# A nanobody against indole-3-glycerol phosphate synthase

A lysine with charged neighbours on all sides is the landmark of this site. It sits in a loop of the target, bacterial indole-3-glycerol phosphate synthase, an enzyme of tryptophan biosynthesis. Our binder is a nanobody (VHH) of 116 residues. Every structure and binding outcome here is predicted by computation, and none is measured.

Target: MSVLDDIVDGVRIDLAERESELGLADLRAALADVDAPRDPMPHFRAAGSSVIAEVKRRSPSKGDLAEIPDPTVLARQYADGGAAAISVLTEQRRFGGSLADLRAVRAAVGTPLLRKDFIVTSYQLVEARAAGADLALLIVAALDDDLLRRLYDEARELGLTVLVEVHDEPETERAIELGAELIGVNARNLKTLAVDHDTFGRLAPLVPDDRVLVAESGISGPADVQRFVDQGARAVLVGEALVKDGDARRAVEQMTGLETNEGSTA

Starting design: EVQLVESGGGQVETGGSLRLSCQASGSTDDLEVMAWFRQRPGKEREFVATIDLLIPLITYGSSVKGRFTISRDNAKSTVYLQMNSLKPEDTAVYYCYANNESDDSWGQGTQVTVSS

Folding the sequences together gives this model.
């Protein structure tokens, strides 16, 4: 049993509780009152690096009194810094996130929003839309081919942009065959939880040039962003490094707009 | 920055036990994961065990599951590896590892030698 399996098990328990309170048909009906998703892809295709700035709470356990930043204050700083999208963690058990956080951030900023969670059902995709997300995450390691295809197609039908996350060569092949436009490379192995700093450089050459690559880990500052951009990244997903020095706006600004230092022609 | 110091390695007979310790120091408040890896003679470094510090979830490599136990002292930023029923193929340098989403650190390693 992997850490990913344990996280998904917890997600399914919490999800079952929400499904018991509001069924899928009623949730779909509620979409009539929700604005169409914003399309983040022009941001990612523009010249210079894009930042997907992540709002996450430090992992509260039940009963912990943690200093958790106001997600709307942080989200506004990210937007003011020029973030192309804001990632909001909604997984409760490991990250202390919630759909309430996603709704609050939606109300506070106009920036495209990613629901960062472990999506394994159609219900969760409709939830993301209803809460005002513009992007959803699908993790290849958590999904077999049939489920990945079904959830990808359903997310697209809902108007969501899908960040398809991969960790190795087989998963990258699956994302390519899926036709994914936005592919995130996460260097953290979901089985061992170790980070392999060579992962992006190893996987990026496998991906066709017409797809957008996101580096999802291993970023401590602008020098790391430059390295990923030189390897073919158009965007970076960053959390902790944006807040460590107390000036999230400036941190986003410093990581935005970086271009390859050398020509990309052979 | 996080520094990791392993201890508890040594020589033991087949079927014996050892307990490794890894103490983390420095900027330990941001750690999300601690783990053990090993490098057997002539082999690539391989996964042994991991513990998620945010939710105490534990995973083992298939070759050690049921024989090794990873544990944590919450008060001391210390992780242990209890190794039971040791075999000659467990002979390796054992490395402590720690990360968060941005950075990682490796210890210098401690030698475990299991004699026939």

Numbering runs sequentially along each chain, not by an antibody scheme. The landmark is the target's Lys56, which forms salt bridges with the binder's Glu32 and Glu101. The binder's CDR2 loop lies against the target's Arg94 and first helix, while framework and CDR3 residues meet the target's loop from Thr192 to His197.

Each trial modifies the working design, meaning the best one so far, and is compared with it.

## 1. D29Q/S102G

The binder's Asp29, in CDR1, grazes the target's Arg58. Ser102, in CDR3, hydrogen-bonds to the backbone of the target's Ile219.

This variant is predicted to underperform the working design and is dropped. Gln29 makes a backbone-to-backbone hydrogen bond with the target's Ser61, and the Gly102 backbone bonds to Ser220. The Ile219 bond is gone, and glycine may loosen the loop, but either substitution could be responsible.

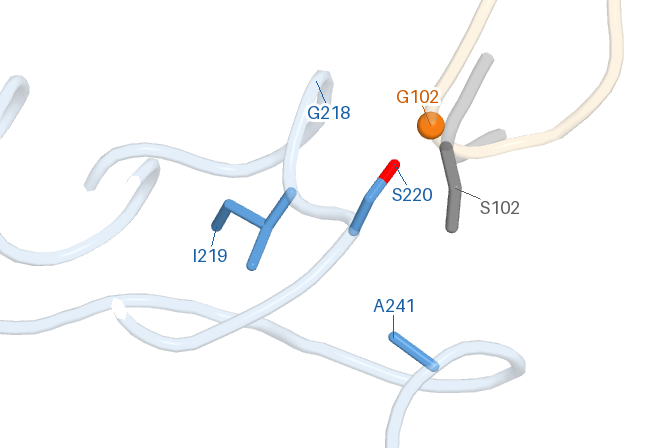
S102G near the target's Gly218, Ile219 and Ser220, with the old side chain gray, the new one orange and target residues blue. Here and below, any dashes link polar atoms that lie close in one sampled model; the text counts only contacts that most of the models share.

## 2. T59E/D104S

Thr59, in CDR2, brushes the target's Met1, Val3 and Lys191. Asp104, in CDR3, packs against the target's His197 and hydrogen-bonds to it.

In silico, T59E/D104S should leave affinity about the same, so the working design stays. Glu59 remains peripheral, and the binder's Asp52 stops packing on the target's Leu193. Ser104 keeps the His197 hydrogen bond, suggesting that a neutral polar group can serve there.

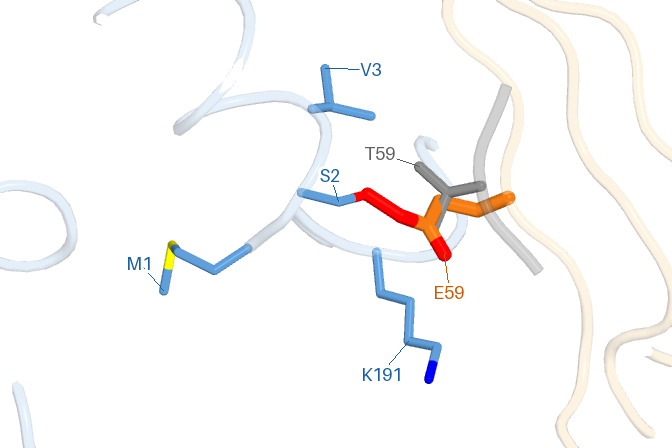
T59E beside the target's Met1, Ser2, Val3 and Lys191.

## 3. D52W/E101W

Asp52, in CDR2, forms a salt bridge with the target's Arg94 and packs on it and Leu193. Glu101, in CDR3, pairs with the target's Lys56, despite nearby Glu54, and hydrogen-bonds to the backbone at Gly218, Gly239 and Glu240.

With D52W/E101W, predicted binding comes out far weaker, and we discard the pair. No reliable complex emerges. Tryptophan is bulky and uncharged, so crowding and the loss of both salt bridges are plausible causes.

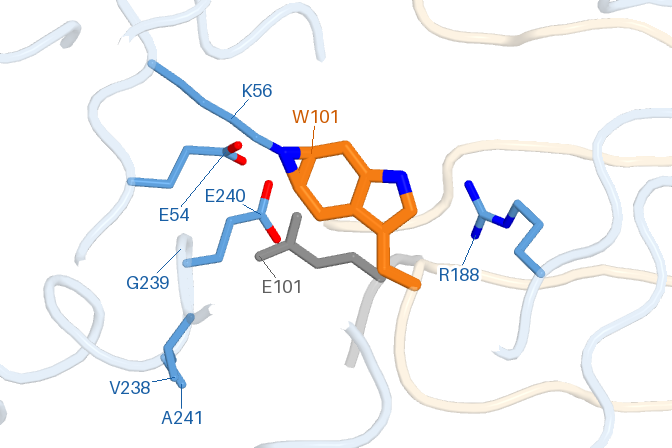
E101W among the target's Glu54, Lys56, Arg188, Gly239 and Glu240.

## 4. T50S/D103S

Thr50, in CDR2, packs on the target's Thr192 and hydrogen-bonds to its backbone. Asp103, in CDR3, hydrogen-bonds to the target's Ser220.

The modelled complex is likely looser than the working design's, and neither substitution is kept. Both serines make only glancing contact. Threonine's methyl group may supply packing and hold the hydroxyl in position, though the effect at 103 cannot be separated out.

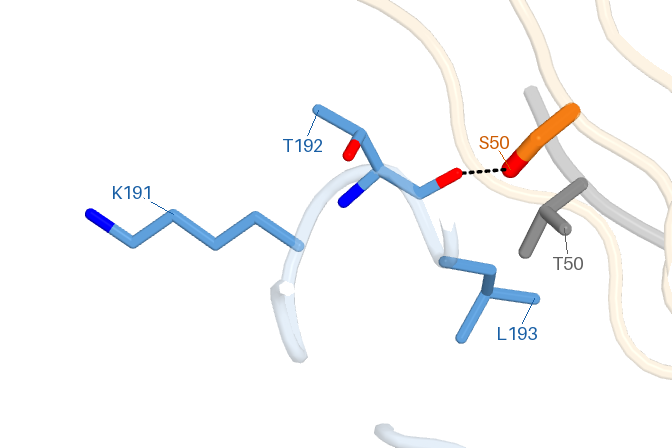
T50S beside the target's Lys191, Thr192 and Leu193.

## 5. V33W/T59S

Val33, in CDR1, rests on the target's Leu193, while the binder's Thr59 lies at the edge of the interface.

The variant is predicted to fall far short of the working design and is set aside. Trp33 reaches the target's Val3, Arg94 and Leu193, and Ser59 hydrogen-bonds to Asp6. However, the binder's Phe47 and Thr50 both lose their hold on the target's Thr192. The large ring probably displaces the loop, showing how new contacts can come at the expense of existing ones.

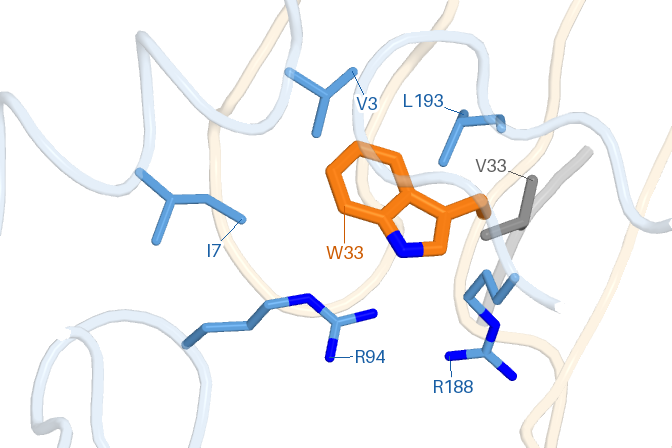
V33W among the target's Val3, Arg94, Arg188 and Leu193.

## 6. T50P/I55L/Y97R/D104E

The binder's Thr50 holds the target's Thr192, Ile55 packs on Arg94, and Asp104 binds His197. Tyr97, in CDR3, packs on the target's Ala194 and hydrogen-bonds to the Val195 backbone.

These substitutions should sharply lower computed affinity, and none is carried forward. The binder finds no dependable placement. Proline removes a hydroxyl and constrains the backbone, while arginine brings charge to a nonpolar contact, but four changes prevent a firm diagnosis.

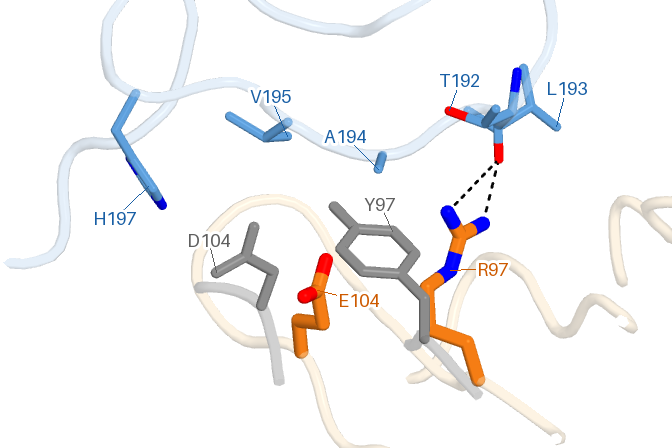
Y97R and D104E along the target's Leu193, Ala194, Val195 and His197.

## 7. V33I/D52Y/T59S/S102G

Here the binder's Val33 touches the target's Leu193, Asp52 pairs with Arg94, and Ser102 bonds to Ile219. The binder's Thr59 makes only light contact.

Modelled binding comes out much weaker, leaving the working design in place. There is no trustworthy structure to inspect. As in trial 3, an aromatic replaces Asp52, which makes the lost salt bridge a suspect without proving the case.

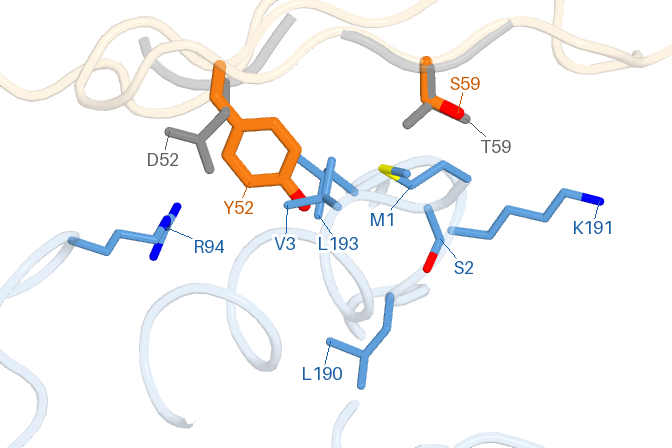
D52Y and T59S, superposed on the earlier pose, near the target's Val3, Arg94, Lys191 and Leu193.

## 8. E101K/D104Y

These two CDR3 acids engage different target residues: Glu101 pairs with Lys56, and Asp104 with His197.

The predicted complex is likely far looser, and the variant is dropped. Its binding geometry is unresolved. A lysine at 101 would face the target's Lys56, plausibly turning attraction into repulsion, and tyrosine may be too large beside His197.

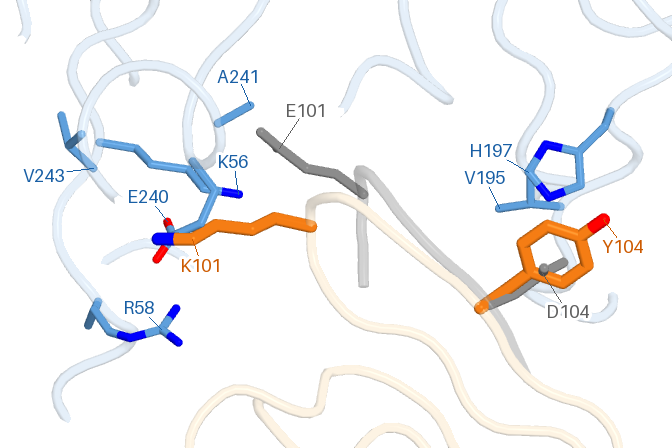
E101K and D104Y, superposed on the earlier pose, near the target's Lys56, Arg58, His197 and Glu240.

## 9. Y97R/E101T

The binder's Tyr97 lies against the target's Ala194 and Val195, and Glu101 reaches Lys56 and the backbone around Gly239.

This binder is predicted to underperform by a wide margin and is not kept. Again the model cannot place it confidently. Aromatic, basic and small polar replacements for Glu101 have now all fared badly, suggesting a need for its carboxylate, although each came with another substitution.

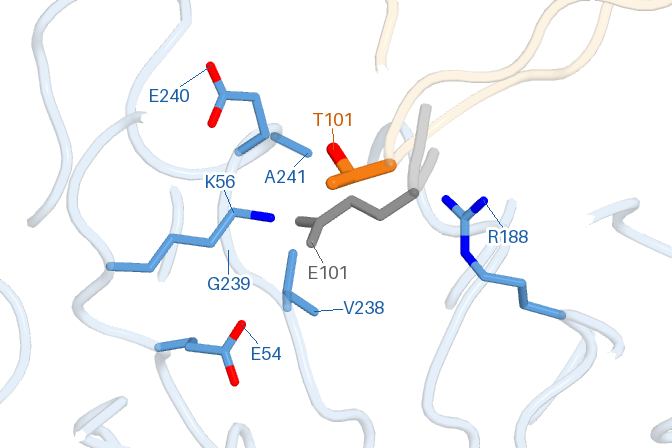
E101T, superposed on the earlier pose, near the target's Glu54, Lys56, Gly239 and Glu240.

## 10. L54F/L57A

Both leucines belong to CDR2. Leu54 packs on the target's Arg94, and Leu57 on Val3 and Asp6 in the target's first helix.

In silico, L54F/L57A should raise affinity, and it becomes the working design. Phe54 packs on the target's Ser59 as well as Arg94, and Ala57 still touches Val3. The binder's Thr50 gains packing on Leu193 and Thr59 on Lys191, while Asp52 and Asn100 lose contacts. An aromatic face suits arginine's flat charged group, and alanine may let the loop settle closer, so either could help.

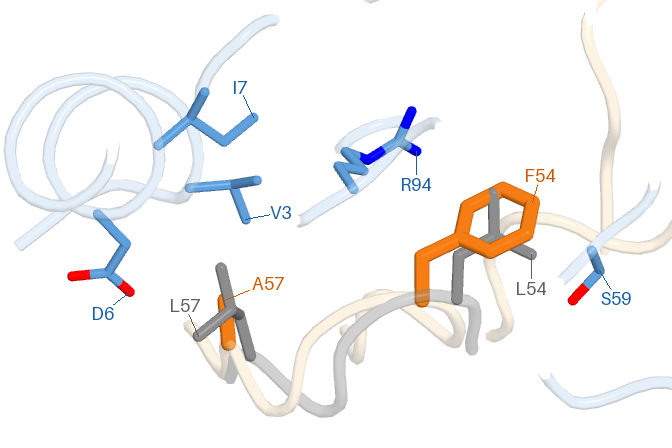
L54F and L57A near the target's Val3, Asp6, Ser59 and Arg94.

## 11. E32K/F54L/S102D/D104G

Glu32, in CDR1, forms salt bridges with the target's Lys56 and Arg188. The binder's Phe54 covers Arg94, Ser102 contacts Ile219 and Ser220, and Asp104 holds His197.

Computed binding comes out far weaker, so we retain the working design. No credible arrangement is found. Placing lysine between two positive target residues is a likely cause, but the other changes also put contacts at risk.

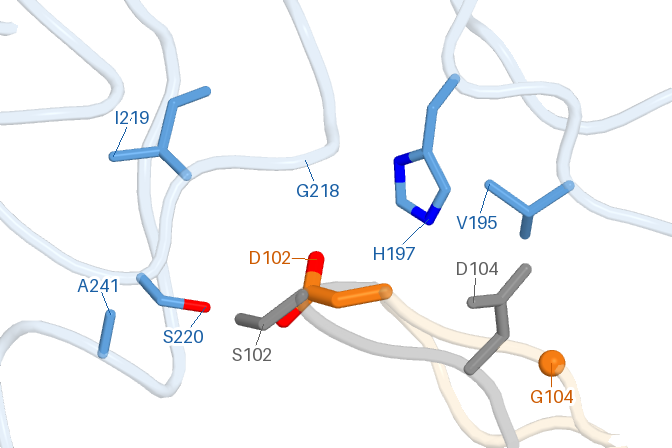
S102D and D104G near the target's His197, Gly218, Ile219 and Ser220.

## 12. E32F/S102V

The binder's Glu32 bridges the target's Lys56 and Arg188, with Glu240 close by. The binder's Ser102 bonds to the Ile219 backbone and packs on Ser220.

The modelled complex is likely much looser, and the pair is rejected. Phe32 packs on the target's Pro60 and Val102 on Ser220, but the salt bridges and the Ile219 bond vanish. The binder's Glu101 also loses its bonds to Gly218 and Gly239. Nonpolar packing appears to be a poor substitute for this polar network.

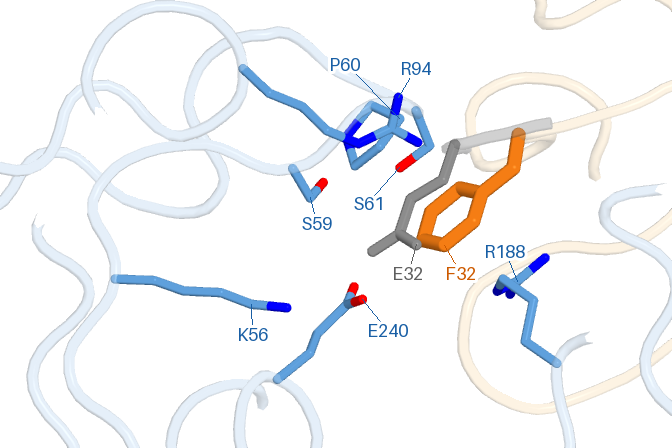
E32F among the target's Lys56, Pro60, Arg188 and Glu240.

## 13. N100S/D103Y

Asn100, in CDR3, now only skims the target's Arg188 and Val195. The binder's Asp103 hydrogen-bonds to the target's Ser220.

The variant is predicted to outperform the working design and replaces it. Ser100 hydrogen-bonds to the target's Glu240, as does the backbone of the binder's Glu101. Tyr103 merely brushes Ser220 and Glu240, so the old bond at 103 seems dispensable. The gain may come from supplying donors to Glu240, removing a negative charge near it, or both.

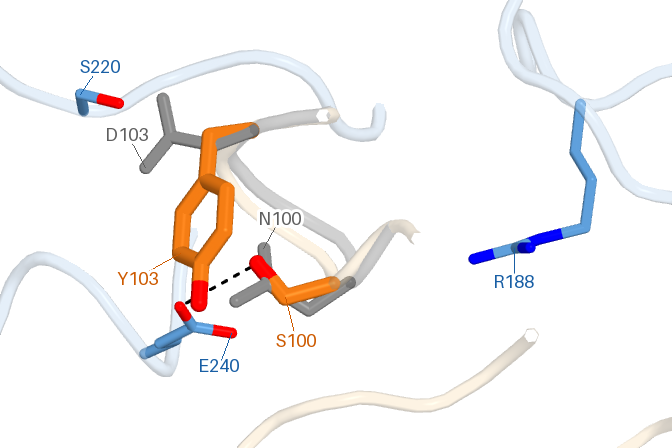
N100S and D103Y near the target's Arg188, Ser220 and Glu240.

## 14. D30S/V33A/P56G/I58T

Asp30, in CDR1, now presses against the target's Glu240, bringing like charges together. The binder's Val33 packs on the target's Leu193, while Pro56 and Ile58, in CDR2, have no lasting contact.

This set should raise computed affinity, and all four substitutions are carried forward. Ser30 hydrogen-bonds to Glu240, as does the backbone of the binder's Ser102. Ala33 still packs on Leu193, and Gly56 and Thr58 contribute little direct contact. Exchanging repulsion for a hydrogen bond is the simplest explanation, though D30S is not tested alone.

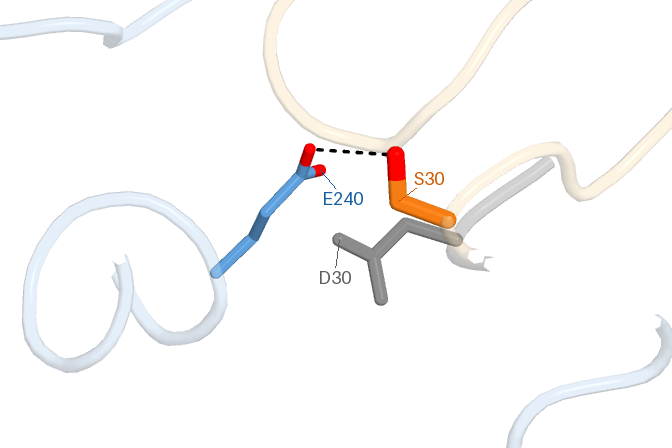
D30S beside the target's Glu240.

## 15. D29P/L31P/S100Y/Y103R

The binder's Asp29 now hydrogen-bonds to the target's Ser59 and Ser61, and Leu31 grazes Pro60. The binder's Ser100 bonds to Glu240, which Tyr103 touches lightly.

Predicted binding comes out far weaker, and the working design stands. Pro29 and Tyr100 make no stable contact, and Arg103 approaches the target's Lys244, another positive charge. The binder's Ser30, Asn99 and Glu101 lose bonds to Glu240, Arg188 and Gly218, respectively. Two prolines may distort CDR1, while tyrosine may not fit where serine does.

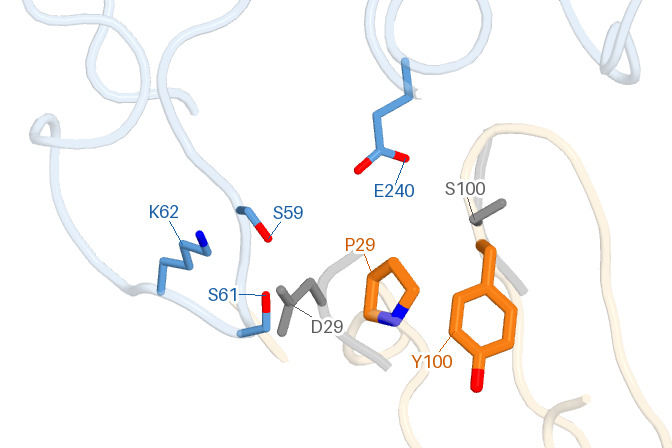
D29P and S100Y near the target's Ser59, Ser61, Lys62 and Glu240.

## 16. T28S/Y97L

Thr28, in CDR1, has no persistent target contact. The binder's Tyr97 packs on the target's Ala194 and hydrogen-bonds to the Val195 backbone.

The computed complex is likely looser, so the variant is not adopted. Ser28 just reaches the target's Ser61. Leu97 keeps the packing but has no hydroxyl for the hydrogen bond, and the binder's Asp104 shifts from His197 to the Val195 backbone. Tyrosine probably helps hold this part of the interface in register.

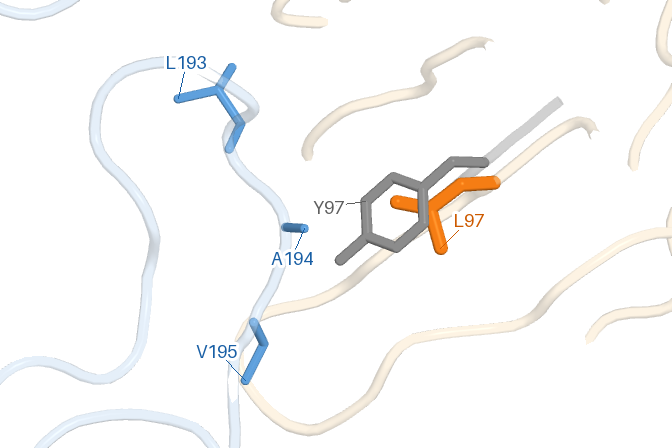
Y97L beside the target's Leu193, Ala194 and Val195.

## The resulting design

The best design comes from trial 14 and carries D30S/V33A/L54F/P56G/L57A/I58T/N100S/D103Y. It is predicted to bind far better than the starting design, with a confidently modelled interface.

Final design: EVQLVESGGGQVETGGSLRLSCQASGSTDSLEAMAWFRQRPGKEREFVATIDLFIGATTYGSSVKGRFTISRDNAKSTVYLQMNSLKPEDTAVYYCYANSESYDSWGQGTQVTVSS

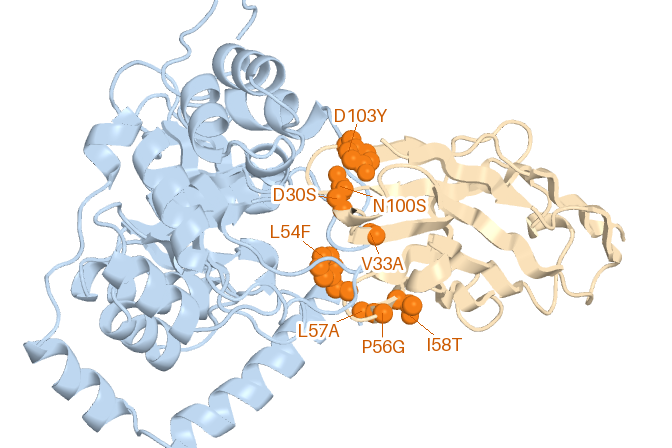
The final complex, with the target pale blue, the binder pale orange and side chains that differ from the start as orange spheres.

## What this target wants

Every trial combines substitutions, so preferences at single positions are inferences. The predictions favor acids facing the target's positive residues: Glu32 for Lys56 and Arg188, Glu101 for Lys56, and Asp52 for Arg94. Beside the target's Glu240, they favor small neutral donors, namely serines at binder positions 30 and 100. The binder's Ser102 adds a bond to the Ile219 backbone.

Along the target's Thr192 to Val195, the models favor Thr50 and Tyr97, which combine packing with hydrogen bonding, supported by the framework's Phe37 and Phe47 and a small side chain at 33. In CDR2, they favor an aromatic at 54 against Arg94 together with alanine at 57. Binder position 104 appears to accept aspartate or serine for bonding to His197.

The predictions argue against reversing or removing the three key acids, putting large aromatics at binder positions 33, 52 or 100, adding prolines to CDR1, and crowding the target's Glu240 with further negative charge.